# Engineering a minibinder for a Serratia LuxR-type regulator

The target was a LuxR C-terminal-related transcriptional regulator from Serratia.

Target sequence: MMSDKRYICAVRDVIPAYRRGLMDALKVASYEVAEPEDVLHWLEQFRAAQGVSDCCFTILHSIRADEDFVTLRRIQEFDPKVRTIALLLDNSGDLYARALNAGASGAVSYGANPTEIIKTLIAALEGAVLLPHAIVDELLSHFTDKSPVVLDSQSLITLNKLAAGHSIAEISREENASERTMHRRMKALYRRLGVENRNEAIITAVKHGFIKKM

Starting binder sequence: MRSDAEILLDPLVAANFNGKNYDFFRNLLLEEVSADPEAAERIEELLEEAKSASPEDQEEVKEQLREVLEEEQ

Predicted starting complex, target first:
């Protein structure tokens, strides 16, 4: 079937110097390019307009903070046909895994030039995921962990409350402990997980299947 | 919090100031810091020094690059 679809790529929150080269490369590759301040609002305007089914949307979104992963999830929830490519701050298997778990169609780091990013976009349109070779090895090593972390029932309960967004004060009351005692328990939990802070603990818990759906 | 310039330095450091994407990222870093001409000039000088430095000297140049970028904040 001959394609008569419009290919539209929105670029969001990209480093300004990098953005200009990227947008030029996208235009050369025959993408219509946009830089919306609010991606979801921008997408809603197209839904309201006639001809939305004739458009293929890709969102290239820089991931600078944890809330950007939430944005990826919200785009996926809005329309699963919209493709997202995460542009990551570094070449970390954890960041790649988080992007894919948020529903991204692909991910690249800022170490990629615009030509490499265009290859990732094209692969995503064809239903493929391109990953750097080194990231594949890192992801595979995580899935073949031979020394699994084992947590007792109490630690699992506490970890799930953290993931559900409960404050330390709330958890302290629910577990009948002072906040000082709870802080100490959190530090011990982090050490057992091999992490140093709450965000790492939650990510590690997801990797090991400790997080329950609430 | 890492600045945009610090992020753009990472690929240069990871490739030891060499590789197929060197010119691309060098030009991006210099553009990113261009609002401060003194910092841009120092960074350009350090990048040239790093490109031709021995492995021992390269580590010192990397630290000087990081210091200049931190001061730019």
């Amino acid at each position: 079937m001959m394609s008569d679809k419009r290919y539209i790529c929105a670029v969001r929150d990209v480093i300004p110097a990098y953005r200009r080269g990227l947008m030029d490369a996208l235009k050369v590759a025959s993408y219509e390019v946009a830089e919306p301040e609010d991606v979801l609002h921008w997408l809603e305007q197209f839904r309201a307009a006639q001809g939305v089914s004739d458009c293929c949307f890709t969102i290239l979104h820089s991931i600078r903070a944890d809330e950007d992963f939430v944005t990826l999830r919200r785009i996926q929830e809005f329309d699963p046909k919209v493709r997202t490519i995460a542009l990551l701050l570094d070449n970390s298997g954890d960041l790649y895994a988080r992007a894919l778990n948020a529903g991204a169609s692909g991910a690249v780091s800022y170490g990629a030039n615009p030509t490499e990013i265009i290859k990732t976009l094209i692969a995503a349109l064809e239903g493929a995921v391109l990953l750097p070779h080194a990231i594949v090895d890192e992801l595979l090593s995580h899935f073949t962990d031979k020394s699994p972390v084992v947590l007792d029932s109490q630690s699992l309960i506490t970890l799930n409350k953290l993931a559900a967004g409960h404050s330390i004060a709330e958890i302290s009351r629910e577990e009948n402990a002072s906040e000082r005692t709870m802080h100490r328990r959190m530090k011990a939990l982090y050490r057992r997980l091999g992490v140093e802070n709450r965000n790492e603990a939650i990510i590690t818990a997801v990797k090991h299947g400790f997080i329950k759906k609430m | 919090m890492r600045s945009d310039a610090e992020i753009l330095l990472d690929p240069l450091v990871a490739a030891n100031f060499n590789g197929k994407n060197y010119d691309f990222f060098r030009n991006l870093l210099l553009e990113e810091v261009s609002a401060d001409p003194e910092a841009a000039e120092r960074i350009e000088e350090l990048l040239e020094e790093a490109k031709s430095a021995s492995p021992e000297d390269q580590e010192e140049v990397k630290e000087q690059l990081r210091e200049v970028l931190e001061e730019e904040q």

All structures were computer models, and the effects on binding were predicted from them rather than measured.

## Design 1: Leu69→Ile

The binder mutation Leu69→Ile left predicted affinity essentially unchanged. Position 69 lay in helix 4, where neither leucine nor its isomer kept up any contact with the target. The starting binder remained the incumbent, the best design so far and the parent of the next.

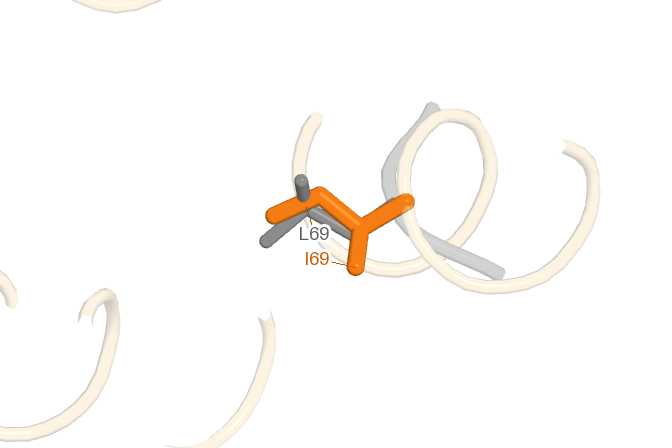
Leu69→Ile is shown with the old side chain in gray and the new one in orange; target residues, blue in close-ups, are too distant to appear here. These views use one predicted model apiece and draw its polar contacts as dashes; some don't hold up in repeat predictions, and the text doesn't count them.

## Design 2: Asp4→Gln, Ile7→Leu, Phe25→Met

With Asp4→Gln, Ile7→Leu and Phe25→Met, the binder was predicted to bind more weakly. In the incumbent's helix 1, Asp4 formed a salt bridge with target Arg64 and touched target Ile15, while Ile7 nestled against target Ile15, Leu89 and Tyr110. Phe25, in helix 2, lay against target Tyr18, Tyr110 and Gly111.

The variant could not be placed reliably on the target, so its contacts were unknown. Removing the charge at position 4 was a plausible cost, but the reshaped hydrophobic side chains may also have mattered.

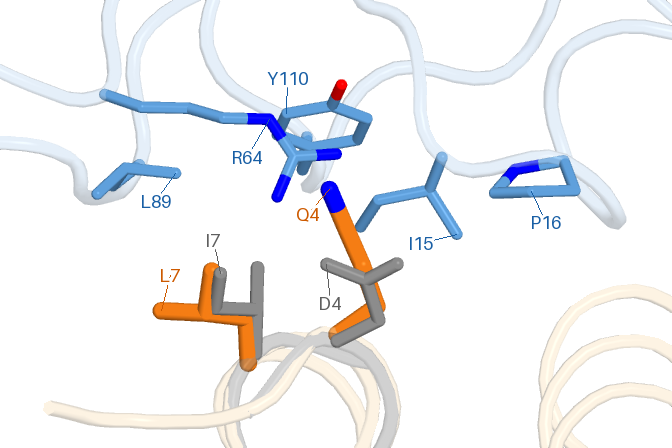
Ile7→Leu and Asp4→Gln are overlaid on the incumbent's pose near target Ile15, Arg64, Leu89 and Tyr110.

## Design 3: Phe25→His

Phe25→His raised predicted affinity. Histidine gave up phenylalanine's packing against target Tyr18 and Tyr110, stayed against target Gly111, and formed a hydrogen bond to the backbone of target Tyr110. Its smaller ring carries nitrogens that can pair with main-chain groups, which apparently suited this target loop better than a purely hydrophobic ring. This design became the incumbent.

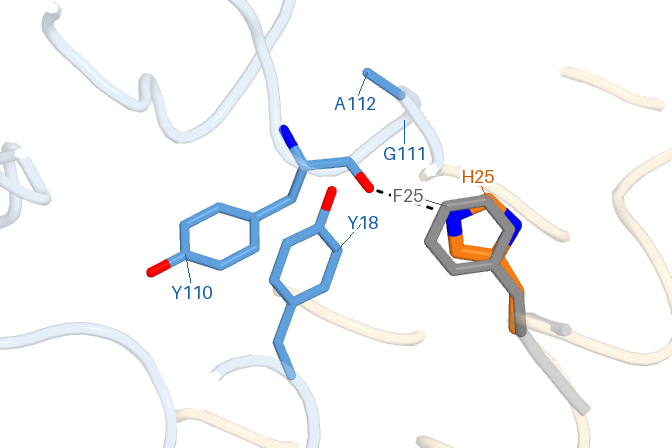
Phe25→His is shown beside target Tyr18, Tyr110 and Gly111.

## Design 4: Phe24→Trp, Leu28→Ile

The design carrying Phe24→Trp and Leu28→Ile in helix 2 was expected to be a stronger binder. Both positions kept their partners: target Tyr18, Asn113 and Pro114 for residue 24, and target Ala17 and Tyr18 for residue 28. Binder Leu8 also gained contact with target Tyr18.

The broader indole and the differently branched isoleucine may have improved the fit around that tyrosine, although their contributions could not be separated. Both were carried forward.

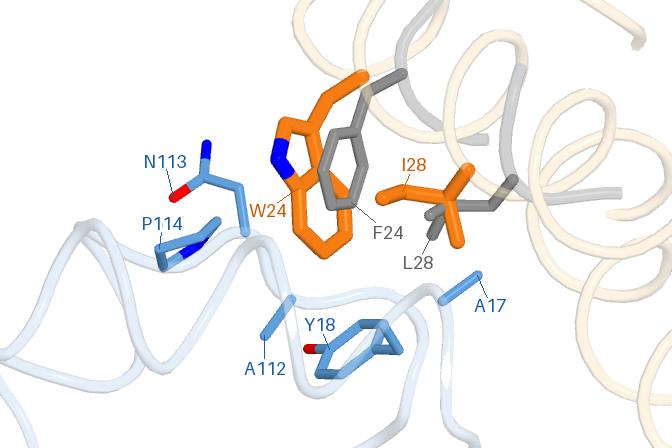
Phe24→Trp and Leu28→Ile appear with target Ala17, Tyr18, Asn113 and Pro114.

## Design 5: His25→Ile

The predicted effect of His25→Ile was negative. In the incumbent, His25 rested on target Gly111 and now directed its hydrogen bond to that residue's backbone. Isoleucine, whose side chain cannot form hydrogen bonds, only grazed target Tyr110 and Gly111. A new contact between binder Trp24 and target Gly21 apparently did not compensate, and His25 was retained.

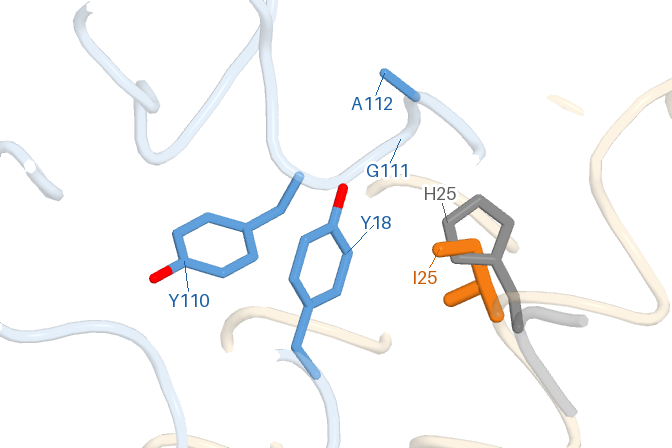
His25→Ile is shown near target Tyr18, Tyr110 and Gly111.

## Design 6: Asp4→Thr, Leu8→Val, Glu31→Gln

After Asp4→Thr, Leu8→Val and Glu31→Gln, predicted affinity fell sharply. The incumbent's Asp4 and Glu31 formed salt bridges with target Arg64 and Arg20, respectively, and its Leu8 touched target Ile15 and Tyr18. No dependable binding arrangement emerged for the variant. Neutralizing both acids while shortening a hydrophobic side chain could explain the loss, but no single mutation could be blamed. None was kept.

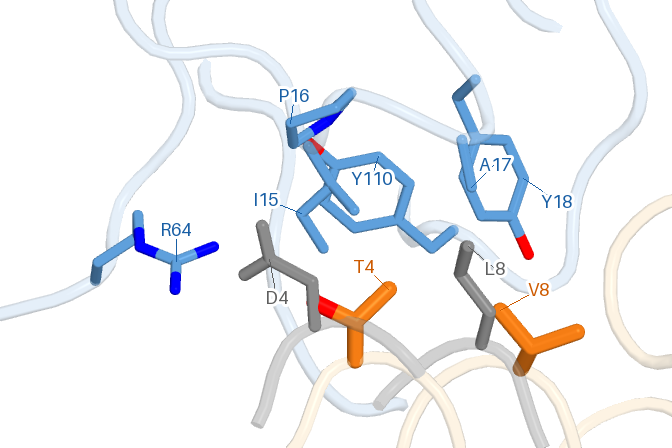
Asp4→Thr and Leu8→Val are drawn with target Ile15, Tyr18 and Arg64.

## Design 7: Ile7→Val, Ala14→Glu, Glu31→Asp

With Ile7→Val, Ala14→Glu and Glu31→Asp, the binder was predicted to bind much more tightly. Val7 still reached target Ile15, Leu89 and Tyr110, and position 14 in helix 1 had no persistent partner before or after. Asp31, in helix 2, kept the salt bridge to target Arg20 and the contact with target Ala17, but no longer packed against the arginine.

Aspartate has one fewer rotatable bond than glutamate and may have formed the bridge at a smaller cost in flexibility. The contacts alone did not account for so large a gain or reveal its source. All three mutations entered the incumbent.

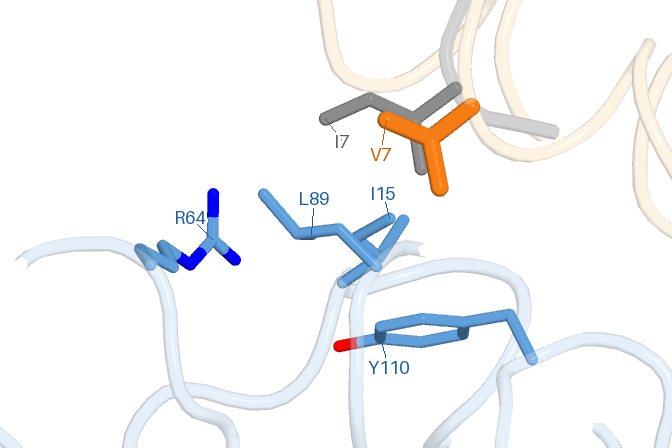
Ile7→Val is shown among target Ile15, Leu89 and Tyr110.

## Design 8: Asp10→Met, Ile28→Leu, Asp31→Glu

Combining Asp10→Met, Ile28→Leu and Asp31→Glu had a strongly negative predicted effect. Position 10 in helix 1 made no lasting target contact in either form, and positions 28 and 31 kept their partners. Binder Glu32 lost a hydrogen bond to the backbone of target Ala17, and binder His25 switched its bond from target Gly111 to Tyr110.

The binder also gained a salt bridge from Lys20 to target Glu116 and a hydrogen bond from Asn21 to the backbone of target Gly111. Added contacts thus did not guarantee higher predicted affinity, and the design was discarded.

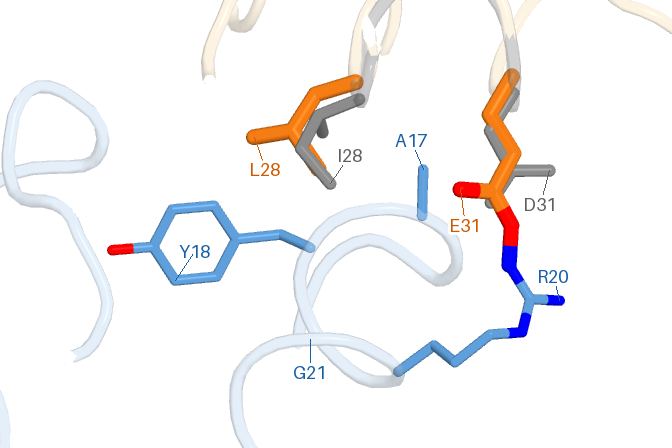
Ile28→Leu and Asp31→Glu appear beside target Ala17, Tyr18 and Arg20.

## Design 9: Val7→Trp, Pro11→Gln, Trp24→Phe

Val7→Trp, Pro11→Gln and Trp24→Phe gave a design expected to be a much weaker binder. In the incumbent, Val7 met target Ile15, Leu89 and Tyr110, Pro11 sat on target Gly111, and Trp24 covered target Gly21, Asn113 and Pro114. The variant's placement was too uncertain to interpret. Crowding at position 7 and reduced packing at 11 or 24 were all possible causes. The incumbent stood.

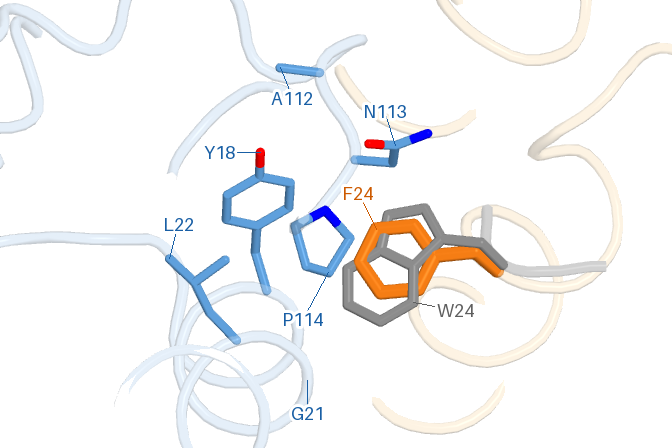
Trp24→Phe is superimposed on the incumbent's pose near target Tyr18, Gly21, Asn113 and Pro114.

## Design 10: Asp4→His, Asn21→His, Asp31→Glu

Together, Asp4→His, Asn21→His and Asp31→Glu lowered predicted affinity greatly. Binder His4 still touched target Ile15 but lacked the salt bridge to target Arg64. In helix 2, His21 lay against target Asn113 and Pro114 without asparagine's hydrogen bond to the former, while Glu31 kept aspartate's partners.

Binder Trp24 also lost contact with target Asn113, and binder His25 lost its bond to target Gly111, although binder Ile28 reached target Gly21. The loss of polar pairings probably contributed, and the mutations were dropped.

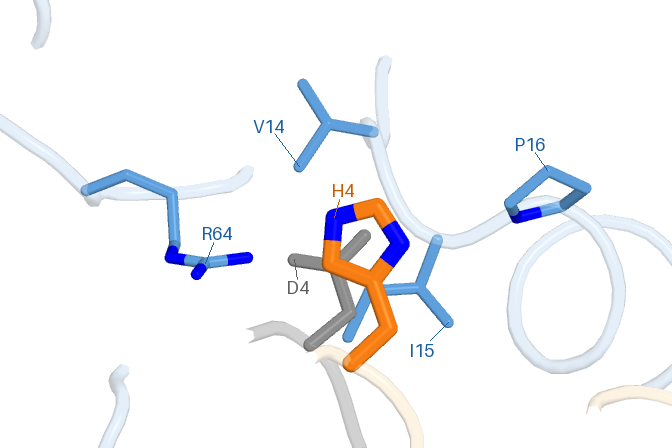
Asp4→His is shown with target Val14, Ile15, Pro16 and Arg64.

## Design 11: Asp4→Gln, Asp31→Glu

The binder bearing Asp4→Gln and Asp31→Glu was predicted to bind far more weakly. Neutral Gln4 stayed against target Ile15 but could not form a salt bridge with target Arg64. Glu31 preserved the bridge to target Arg20, while its neighbour Glu32 again lost the bond to target Ala17.

This was the third large loss involving a return to Glu31, which suggested a preference for aspartate, although the mutation was never made alone. Both aspartates stayed.

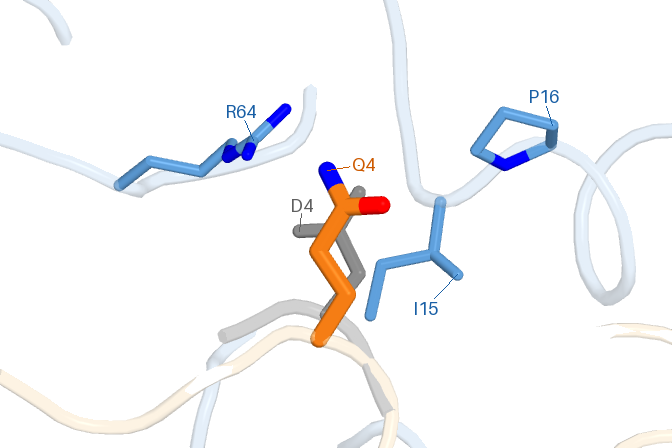
Asp4→Gln is drawn beside target Ile15, Pro16 and Arg64.

## Design 12: Asn27→Lys

Asn27→Lys had a roughly neutral predicted effect. Although helix 2 supplied much of the interface, neither side chain at position 27 engaged the target consistently, which probably explained why a positive charge was tolerated. The incumbent kept Asn27.

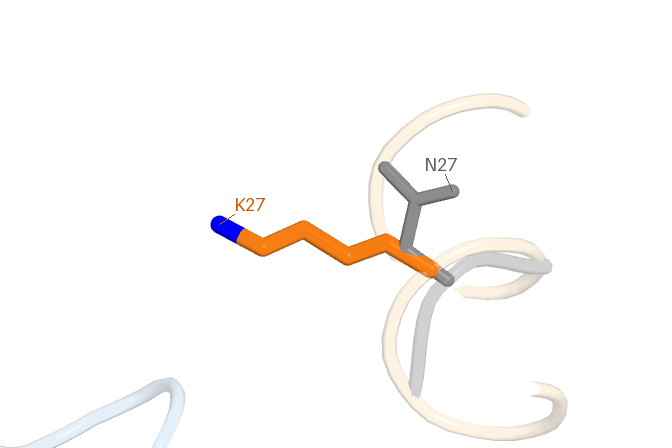
Asn27→Lys is shown with no target residue near enough to draw.

## Design 13: Ile28→Gly

With Ile28→Gly, predicted affinity fell steeply. Isoleucine had fitted against target Ala17 and Tyr18, whereas glycine scarcely reached them, and binder Asp31 lost its salt bridge to target Arg20. Glycine offers no side chain for packing and tends to loosen helices, so the damage may have spread to the next turn. Ile28 was retained.

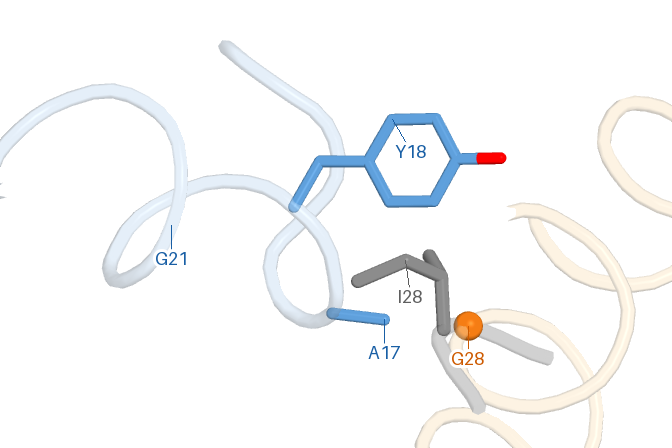
Ile28→Gly appears opposite target Ala17, Tyr18 and Gly21.

## Design 14: Met1→His

Met1→His was expected to give a far weaker binder. Neither residue at the binder's N-terminus held a stable target contact. Nevertheless, binder Val7 lost contact with target Leu89, binder Trp24 parted from target Asn113, and binder His25 moved its hydrogen bond from target Gly111 to Tyr110. These shifts suggested an indirect effect, but its cause was unclear. Met1 stayed.

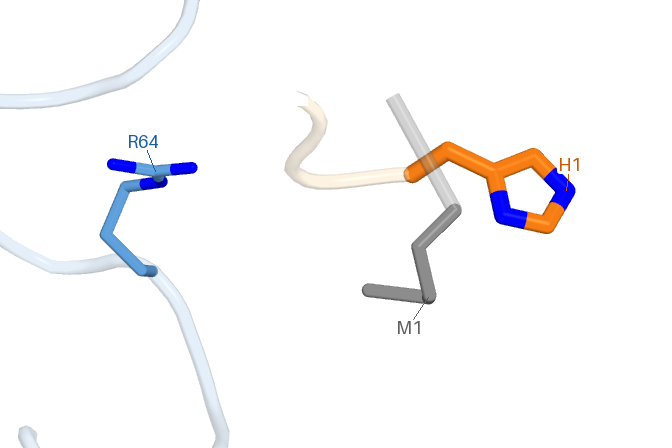
Met1→His is shown near target Arg64.

## Design 15: Lys51→Glu

The predicted effect of Lys51→Glu was positive. Position 51 in helix 3 had no regular target partner before or after. Binder His25, however, added a hydrogen bond to the backbone of target Tyr110 and a contact with target Asn113. The charge reversal may have acted through long-range electrostatics or the binder's own fold, since no direct contact explained it. Glu51 joined the incumbent.

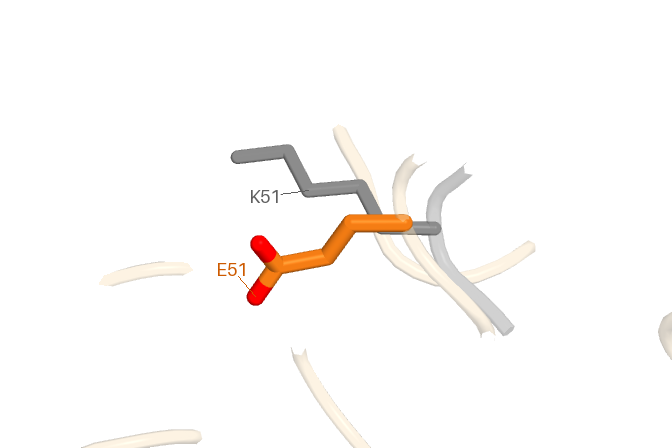
Lys51→Glu is shown with no target residue in drawing range.

## Design 16: Asp23→Glu

After Asp23→Glu, predicted affinity stayed about the same. The mutation lengthened a helix 2 side chain while preserving its charge, and neither acid made sustained contact with the target. It was not adopted.

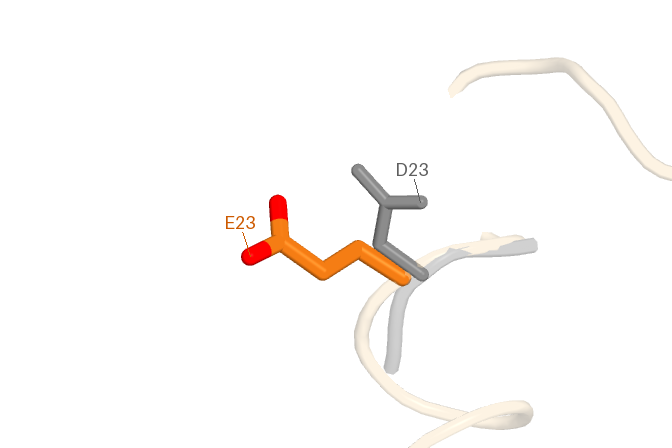
Asp23→Glu appears without any nearby target residue.

## Design 17: Pro11→Gly

The Pro11→Gly design was predicted to bind much more weakly. Proline's ring had rested on target Gly111, while glycine only brushed target Tyr110 and Gly111. Binder Glu14 gained a hydrogen bond to target Ser109 and a contact with target Gly111, but binder Trp24 and Glu32 lost their packing against target Leu22 and Ala17, respectively. Proline probably supplied both a compact contact surface and local rigidity, and it was kept.

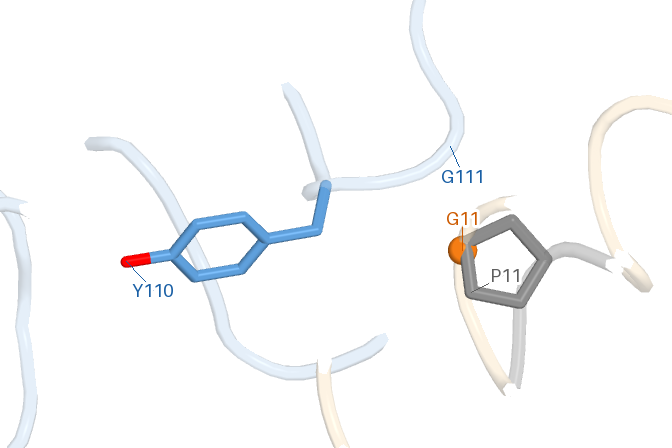
Pro11→Gly is shown beside target Tyr110 and Gly111.

## The final binder

Design 15 was the best overall and was predicted to bind far more tightly than the starting binder, with a confidently modelled interface. It carried Ile7→Val, Ala14→Glu, Phe24→Trp, Phe25→His, Leu28→Ile, Glu31→Asp and Lys51→Glu.

Final binder sequence: MRSDAEVLLDPLVEANFNGKNYDWHRNILLDEVSADPEAAERIEELLEEAESASPEDQEEVKEQLREVLEEEQ

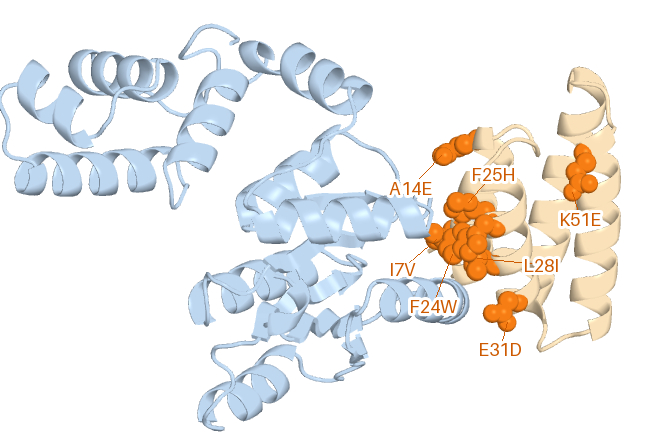
The final complex is shown with the target in pale blue, the binder in pale orange and the mutated side chains as orange spheres.

## What the target favored in a binder

The predictions favored a hydrophobic face on binder helices 1 and 2. Val7 fitted target Ile15, Leu89 and Tyr110, and Pro11 covered target Gly111. Binder Leu8, Trp24 and Ile28 surrounded target Tyr18 with a broad aromatic ring and branched aliphatic side chains.

The target loop from Tyr110 to Asn113 appeared to suit polar partners as well. Binder His25, which bonded to its backbone, was preferred over phenylalanine and isoleucine, and binder Asn21 bonded to target Asn113. The best designs also paired aspartates at binder positions 4 and 31 with target Arg64 and Arg20, although the evidence for these came only from combined mutations. Binder Glu32 added a hydrogen bond to the backbone of target Ala17.

The predictions argued against glycine at binder position 11 or 28, a purely hydrophobic residue at 25 and, less directly, removal of the charge at 4 or 31. Positions 23, 27 and 69 tolerated the mutations tried. Residues outside the interface could still matter, however: predicted affinity rose with glutamate at 51 and fell sharply with histidine at 1.